A single loop aspartate gives this site its character. It sits beside an apolar stretch of helix, so a binder has to satisfy a negative charge and a greasy surface at once. The target is a diguanylate cyclase GGDEF domain from Solirubrobacter, a member of the enzyme family that makes the bacterial messenger cyclic di-GMP. The binder is a nanobody. Every complex described here is a computed model, and every verdict on binding is a prediction drawn from such models, not a measurement.

Target sequence: MNRRFVLPGPDVGRLLLDRLIAEGVRYGRDFALVRISVPLGTADAIAPLLSACLRDADVIVRWEADELLALLPATDRPGAERAAERLRECVDVKIAVGAAHWVGDTAYDLLARAEPKH
Starting nanobody sequence: QVQLVESGGGLVQPGGSLRLSCAASGFTIRDSFMGWFRQDPGKEREFVAALIARTGIPAYADSVKGRFTISRDNAKNTLYLQMNNPKPEDTAVYYCARPESGRPTILPDRYDYWGQGTQVTVSS

Structure prediction before any mutation:
């Protein structure tokens, strides 16, 4: 009866990110990502709470021990900003959020532009 | 008018199981974000599990993930915590709780409504 929640790890996150970049390069499709810094040891508890504020097509993964990554297909710059604001307000827990819309970047540069701001 | 009443606590052996209930009145649990917490004497309350209102997606603390299951029965307006394979470290008073705002959280100080608690003791 209750739904299950699984938090994929960074290997899945990198595979999906590389796929989104490849589709952006090939077909000109937009996407964005959001890096989410969470309190120490809380990622597994907070991730399902944050998932309730994401669209069905969005994916949330663990990126580092205390950092989550949300991948947002079909998302332009204003959409990325709205998603970041929604995630900041989604939970009543101190989190830091950084968003970036893909503009032809490498994965490294895109992730760097999305560094969470405390 | 909001009331939360926990029941089902008691003594359980490691590897056994126990189901806690939280009977709610004065509001509808289907529409409410709710969680379970636990507390040892002299310590702060610790997050155990929560259930997201509309989706029914559960969240768990790392220490109980894979062993405990949160659920609800909307017809009985009751929240449950199924405790499988309990460990001595799970010994505590268990509380169900609800934040007035409805915003999801793992922080006990953000919850406004609390039950009286039910003791769970896992023999060593």
């Amino acid at each position: 009866m209750n739904r299950r929640f699984v938090l994929p790890g960074p290997d899945v996150g990198r595979l999906l990110l590389d796929r989104l970049i490849a589709e952006g390069v090939r077909y000109g499709r937009d996407f964005a990502l959001v890096r989410i810094s969470v309190p120490l040891g809380t990622a597994d508890a907070i991730a399902p709470l944050l998932s309730a504020c994401l669209r069905d097509a969005d994916v949330i993964v663990r990126w580092e021990a205390d950092e989550l990554l949300a991948l947002l297909p079909a998302t332009d710059r204003p959409g990325a900003e709205r998603a970041a604001e929604r995630l900041r307000e989604c939970v009543d827990v101190k989190i830091a959020v950084g968003a970036a819309h893909w503009v032809g970047d490498t994965a490294y540069d895109l992730l760097a532009r999305a560094e969470p701001k405390h | 008018q909001v009331q939360l009443v926990e029941s089902g606590g008691g003594l359980v052996q490691p590897g056994g199981s126990l189901r806690l209930s939280c009977a709610a009145s004065g509001f509808t649990i289907r529409d409410s974000f709710m969680g379970w917490f636990r507390q040892d004497p002299g310590k702060e309350r610790e997050f155990v599990a929560a259930l997201i209102a509309r989706t029914g997606i559960p969240a768990y603390a790392d220490s109980v993930k894979g062993r405990f299951t949160i659920s609800r029965d909307n017809a009985k307006n009751t929240l449950y915590l199924q405790m499988n394979n309990p460990k001595p470290e799970d010994t505590a008073v268990y509380y169900c709780a609800r934040p007035e705002s409805g915003r999801p959280t793992i922080l006990p100080d953000r919850y406004d409504y609390w039950g009286q608690g039910t003791q769970v003791t896992v023999s060593s």

Numbering runs sequentially along each chain as shown, not by an antibody scheme. The aspartate is the target's D92. In the starting model the binder's CDR3 gathers around it: R103 and R110 both form salt bridges with D92, the side chain of T105 hydrogen-bonds to its backbone, and P104 pairs with it backbone to backbone. Further along CDR3, I106 rests against the target's T42 and I46, and L107 against V93. The apolar helix belongs mostly to the other loops. F33 in CDR1, and I52 and A59 in CDR2, all meet the target's L49, while I57 and P58 reach F5 and R3. In the framework, K65 forms a salt bridge with the target's D44, and D62 lies near that same acid, like charge facing like.

The first round makes the change P58K, near the end of CDR2. The binding call for P58K against the target is no change, as predicted, and the parent sequence stays as it is. P58 lies against the target's R3. K58 gives that up for faint contact with F5 and P48, while its neighbor I57 moves off F5 and onto P48 and A52. Lysine carries the same charge as R3, so it probably has little to gain there, and the shift in I57 brings no predicted benefit by itself.

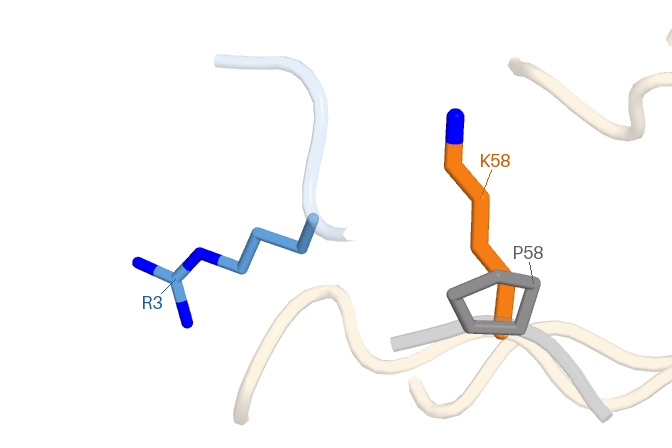
P58K in close-up beside the target's R3, with the old side chain in gray, the new one in orange and the target residue in blue. Each close-up shows one of several predicted models, with close polar atoms joined by dashes; only those that persist from model to model count as bonds in the text.

The next change is I52F, in the middle of CDR2. If I52F is introduced, the predicted verdict for binding is a large impairment, and the parent sequence is kept. I52 fills a spot against the target's L49 and A52, two apolar helix residues. The model cannot place F52 reliably, so its contacts cannot be read. A plausible reason is size: the aromatic ring is bulkier than isoleucine and may not fit the same space.

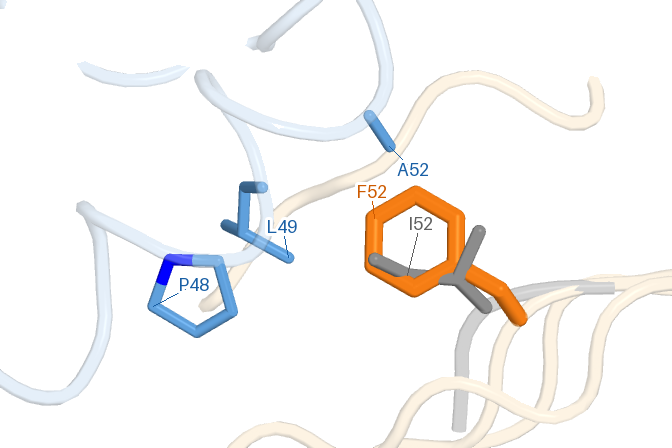
I52F in close-up, with the target's P48, L49 and A52.

Two changes in CDR3 now arrive together, P104G and I106G. With the parent sequence as the baseline, the pair is predicted to lower affinity for the target by a wide margin, so neither is carried forward. P104 touches the target's L49 and shares a backbone-to-backbone hydrogen bond with D92, and I106 lies against T42 and I46. Neither glycine is placed with confidence. Glycine has no side chain to offer an apolar surface and makes a loop more flexible, which may account for the loss, but the pair cannot show which position matters more.

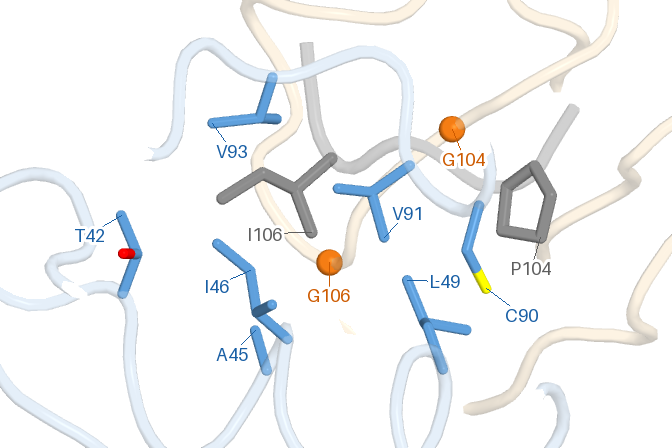
P104G and I106G in close-up, with the target's T42, A45, I46, L49, C90, V91 and V93.

The following round returns to position 58 with P58A. The binding call for P58A against the target is a gain, by prediction, and this variant becomes the parent sequence. The contacts do not make the reason obvious. A58 gives up the contact with the target's R3 and only grazes P48, the backbone hydrogen bond from T55 to R3 disappears, and I57 trades F5 for P48. P58K moves I57 in much the same way without a predicted gain, so that shift alone is not a sufficient explanation. Alanine's small, uncharged side chain may simply suit this edge better.

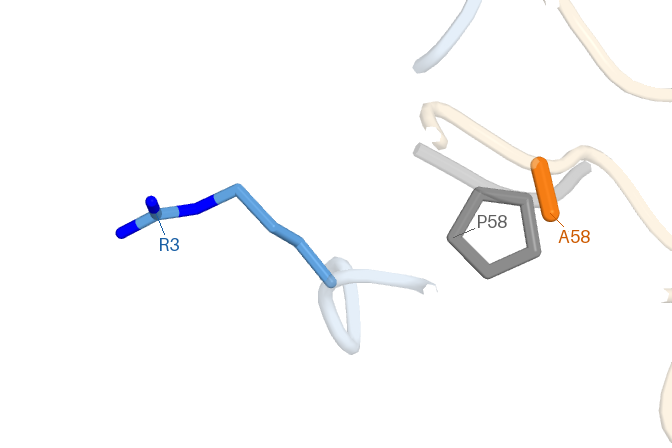
P58A in close-up beside the target's R3.

Next comes P104A, at the CDR3 position beside D92. If P104A is introduced, the predicted verdict for binding is impairment, and the parent sequence stands. Here the listed contacts are no help: A104 still touches the target's L49 and still shares the backbone-to-backbone hydrogen bond with D92. What changes is the residue's own nature. Proline's ring stiffens the backbone and alanine does not, so a less well-held loop is a reasonable inference.

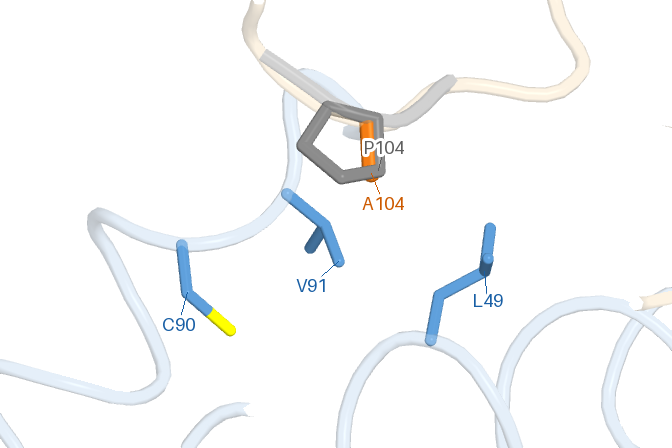
P104A in close-up, with the target's L49, C90 and V91.

The change A59E puts an acid at the end of CDR2. With the parent sequence as the baseline, A59E is predicted to lower affinity for the target severely, and it is dropped. A59 sits snugly against the target's A45 and L49. E59 has no dependable position in the model. A charged side chain is costly to bury against apolar neighbors, and that is the likeliest reading.

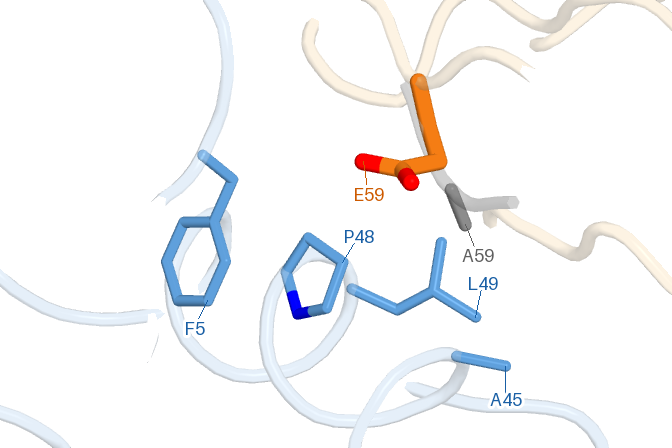
A59E in close-up, with the target's F5, A45, P48 and L49.

P104W places a much larger side chain at the CDR3 position already seen with alanine. The binding call for P104W against the target is a loss, predicted to be a large one, and the parent sequence is unchanged. On paper the contacts grow: W104 keeps L49, adds A52 and C90, and forms backbone-to-backbone hydrogen bonds with both C90 and D92. More contact does not mean better predicted binding. Like alanine, tryptophan lacks proline's backbone restraint, and its bulk may add strain of its own.

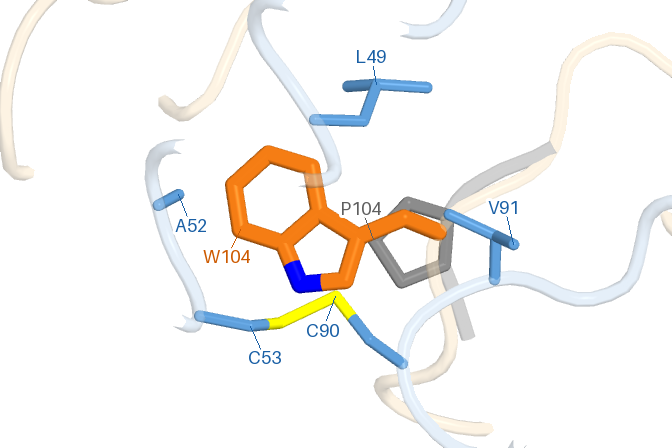
P104W in close-up, with the target's L49, A52, C53, C90 and V91.

I52E brings a charge to the middle of CDR2. If I52E is introduced, the predicted verdict for binding is impairment, and the parent sequence holds. In the current parent, I52 lies against the target's L49. E52 leaves L49 and rests on A52 instead, with T55 also coming to touch A52. The new contacts do not appear to compensate, probably because glutamate offers a charge where the helix offers only apolar surface.

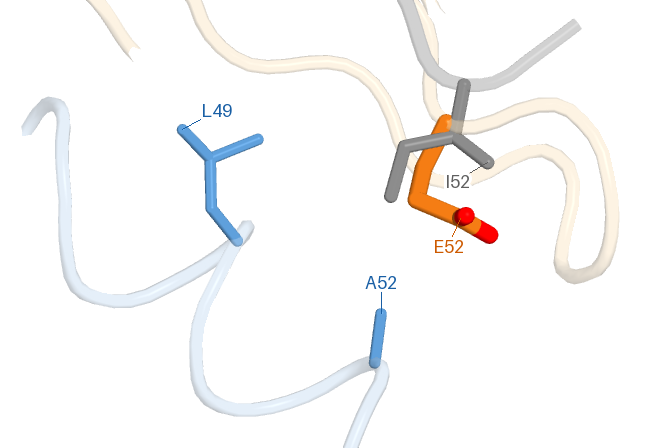
I52E in close-up, with the target's L49 and A52.

The change T55F lies near the tip of CDR2. With the parent sequence as the baseline, T55F is predicted to keep affinity for the target about where it was, and it is not adopted. T55 has no lasting contact with the target in this parent, and F55 finds none either. A large aromatic side chain that meets nothing has little to contribute, which fits the flat result.

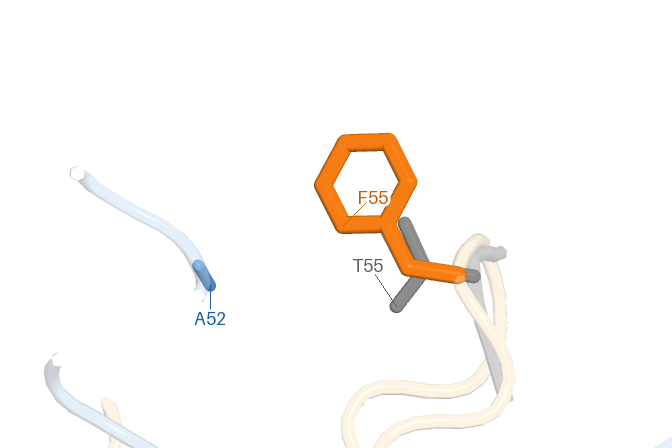
T55F in close-up, with the target's A52.

F33Y adds a single hydroxyl group in CDR1. The binding call for F33Y against the target is a loss, and the prediction makes it a large one, so the parent sequence keeps F33. Both side chains rest against the target's L49, so the contact itself does not explain the difference. The added polar group, in a spot that otherwise meets an apolar leucine, is the plainest suspect.

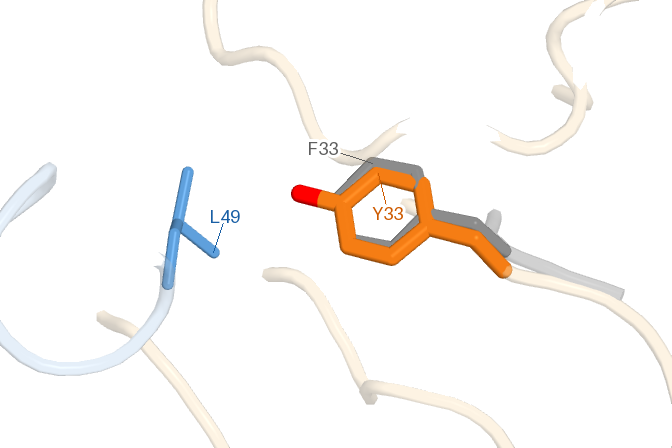
F33Y in close-up, with the target's L49.

Two changes in separate loops come next, F33L in CDR1 and I57T in CDR2. If the pair is introduced, the predicted verdict for binding is severe impairment, and neither is kept. F33 covers the target's L49, while I57 lies against P48 and A52. Neither L33 nor T57 is positioned with confidence. Both replacements are smaller, and threonine is also more polar, so lost apolar cover is a fair inference, though the blame cannot be divided between them.

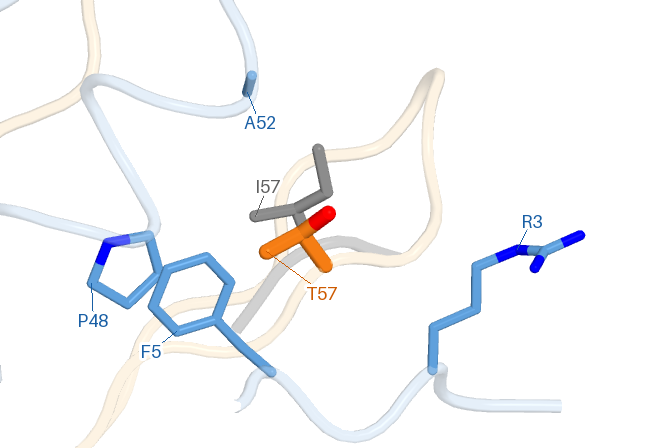
I57T in close-up, with the target's R3, F5, P48 and A52.

A53V and T55L are introduced together in CDR2. With the parent sequence as the baseline, the pair is predicted to raise affinity for the target, and both changes enter the new parent sequence. V53, like A53 before it, makes no lasting contact with the target. L55 comes into light contact with R3 and A52, where T55 had nothing steady. Away from the changes, the framework residue R72 gains a hydrogen bond to the target's N2. That bond may contribute, but the contacts do not settle how much either change is worth.

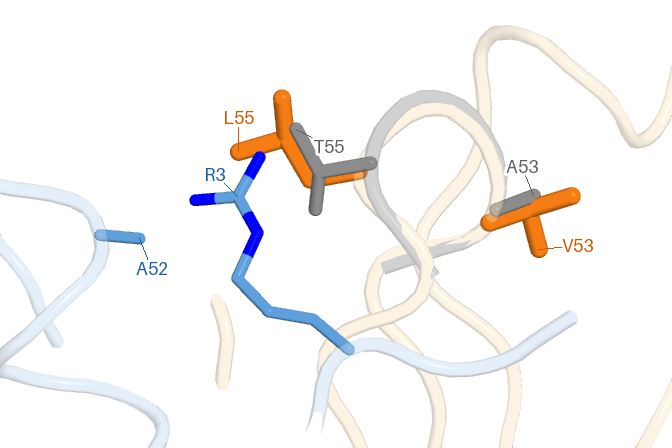
A53V and T55L in close-up, with the target's R3 and A52.

Another CDR2 pair follows, G56L and I57Y. The binding call for the pair against the target is a loss, again a large one by prediction, and the parent sequence remains. G56 shares a backbone-to-backbone hydrogen bond with the target's R3, which L56 preserves while adding contact with N2. I57 touches R3, P48 and A52; Y57 keeps R3 and A52, adds S51 and a hydrogen bond to R3, but leaves P48. The bond between R72 and N2 is also lost. Two larger side chains side by side may crowd the loop, though the pair does not reveal which does the harm.

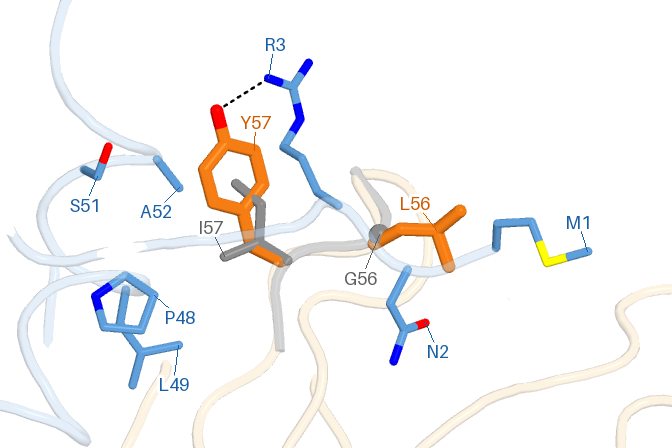
G56L and I57Y in close-up, with the target's M1, N2, R3, P48, L49, S51 and A52.

The next pair joins A58N in CDR2 to T105L in CDR3. If both are introduced, the predicted verdict for binding is strong impairment, and the parent sequence is retained. A58 has only slight contact with the target's N2 and P48. T105 does more, hydrogen-bonding through its side chain to the backbone of D92 and resting against that residue. Neither replacement is placed reliably. Leucine's side chain cannot form a hydrogen bond, which may matter at 105, but the effect of N58 remains unseparated.

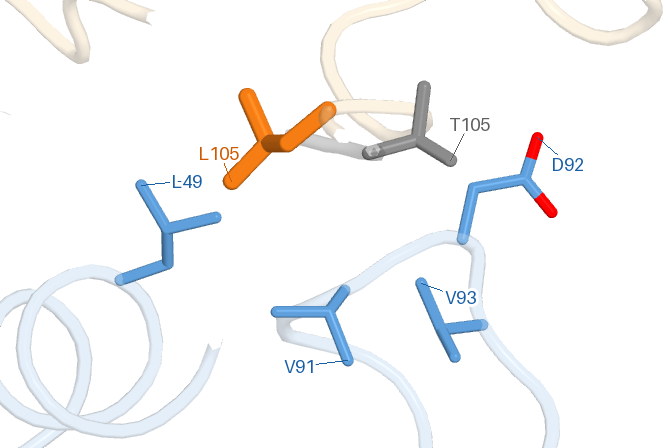
T105L in close-up, laid onto the earlier design's pose, with the target's L49, V91, D92 and V93.

L55Q revisits the tip of CDR2. With the parent sequence as the baseline, L55Q is predicted to keep affinity for the target essentially level, and L55 stays. Q55 touches the same R3 and A52, just as lightly as L55 does. A contact this slight probably leaves little for a change in polarity to act on.

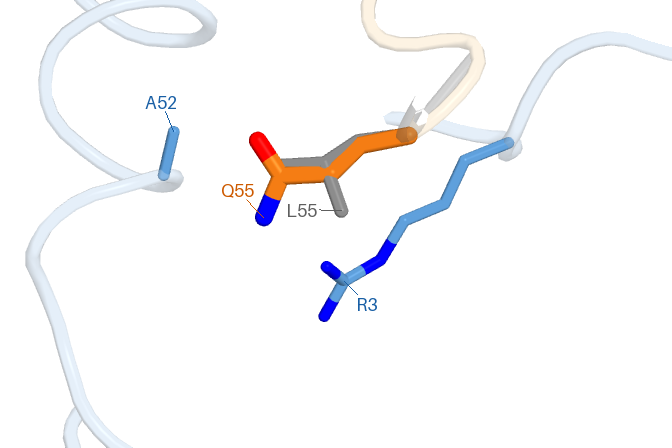
L55Q in close-up, with the target's R3 and A52.

The overall best is therefore the parent sequence that carries P58A, A53V and T55L, and it is predicted to bind far better than the starting nanobody.

Best nanobody sequence: QVQLVESGGGLVQPGGSLRLSCAASGFTIRDSFMGWFRQDPGKEREFVAALIVRLGIAAYADSVKGRFTISRDNAKNTLYLQMNNPKPEDTAVYYCARPESGRPTILPDRYDYWGQGTQVTVSS

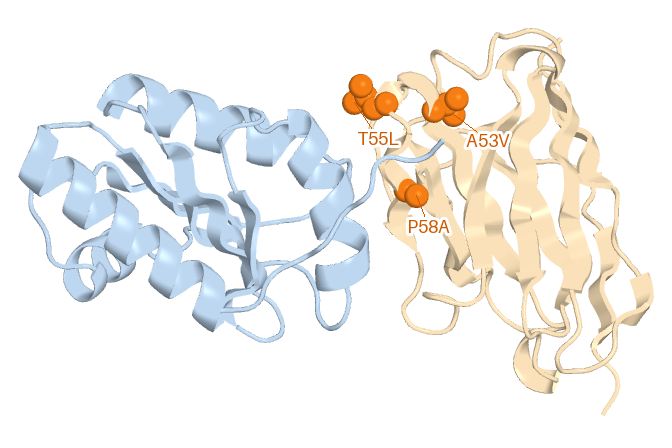
The whole complex, with the target in pale blue, the nanobody in pale orange and the side chains that differ from the start shown as orange spheres.

What this target wants, as far as the predictions go, is a binder that treats its two surfaces differently. Around D92, they favor a CDR3 that supplies positive charge and hydrogen bonds. R103 and R110 form salt bridges with D92, and R103 also pairs with E89; neither arginine was varied, so their value is inferred from the contacts. T105 adds a side-chain hydrogen bond to the backbone of D92, and its only replacement is predicted to fail alongside a second change. Proline is the clearest preference in this loop: at 104, both alanine and tryptophan are predicted to be worse on their own, even with the hydrogen bond to D92 intact.

Against the helix, the predictions favor apolar side chains of the right size. F33 should stay a phenylalanine rather than a tyrosine, I52 an isoleucine rather than a phenylalanine or glutamate, and A59 small rather than acidic. I57 and I106 also appear to want apolar character, but they were changed only in company, so that advice is softer. At the rim, alanine at 58 is favored over proline, while lysine gives no advantage over proline. Position 55 tolerates variety, and the predicted gain from A53V with T55L belongs to the pair. Near the target's N2, the hydrogen bond from R72 seems worth preserving.

The main things to avoid, on these predictions, are acids against the helix, extra bulk at 52 or 104, and the assumption that a longer list of contacts earns a better predicted verdict. D62, still close to the target's D44 with the same charge, remains an untested weak point.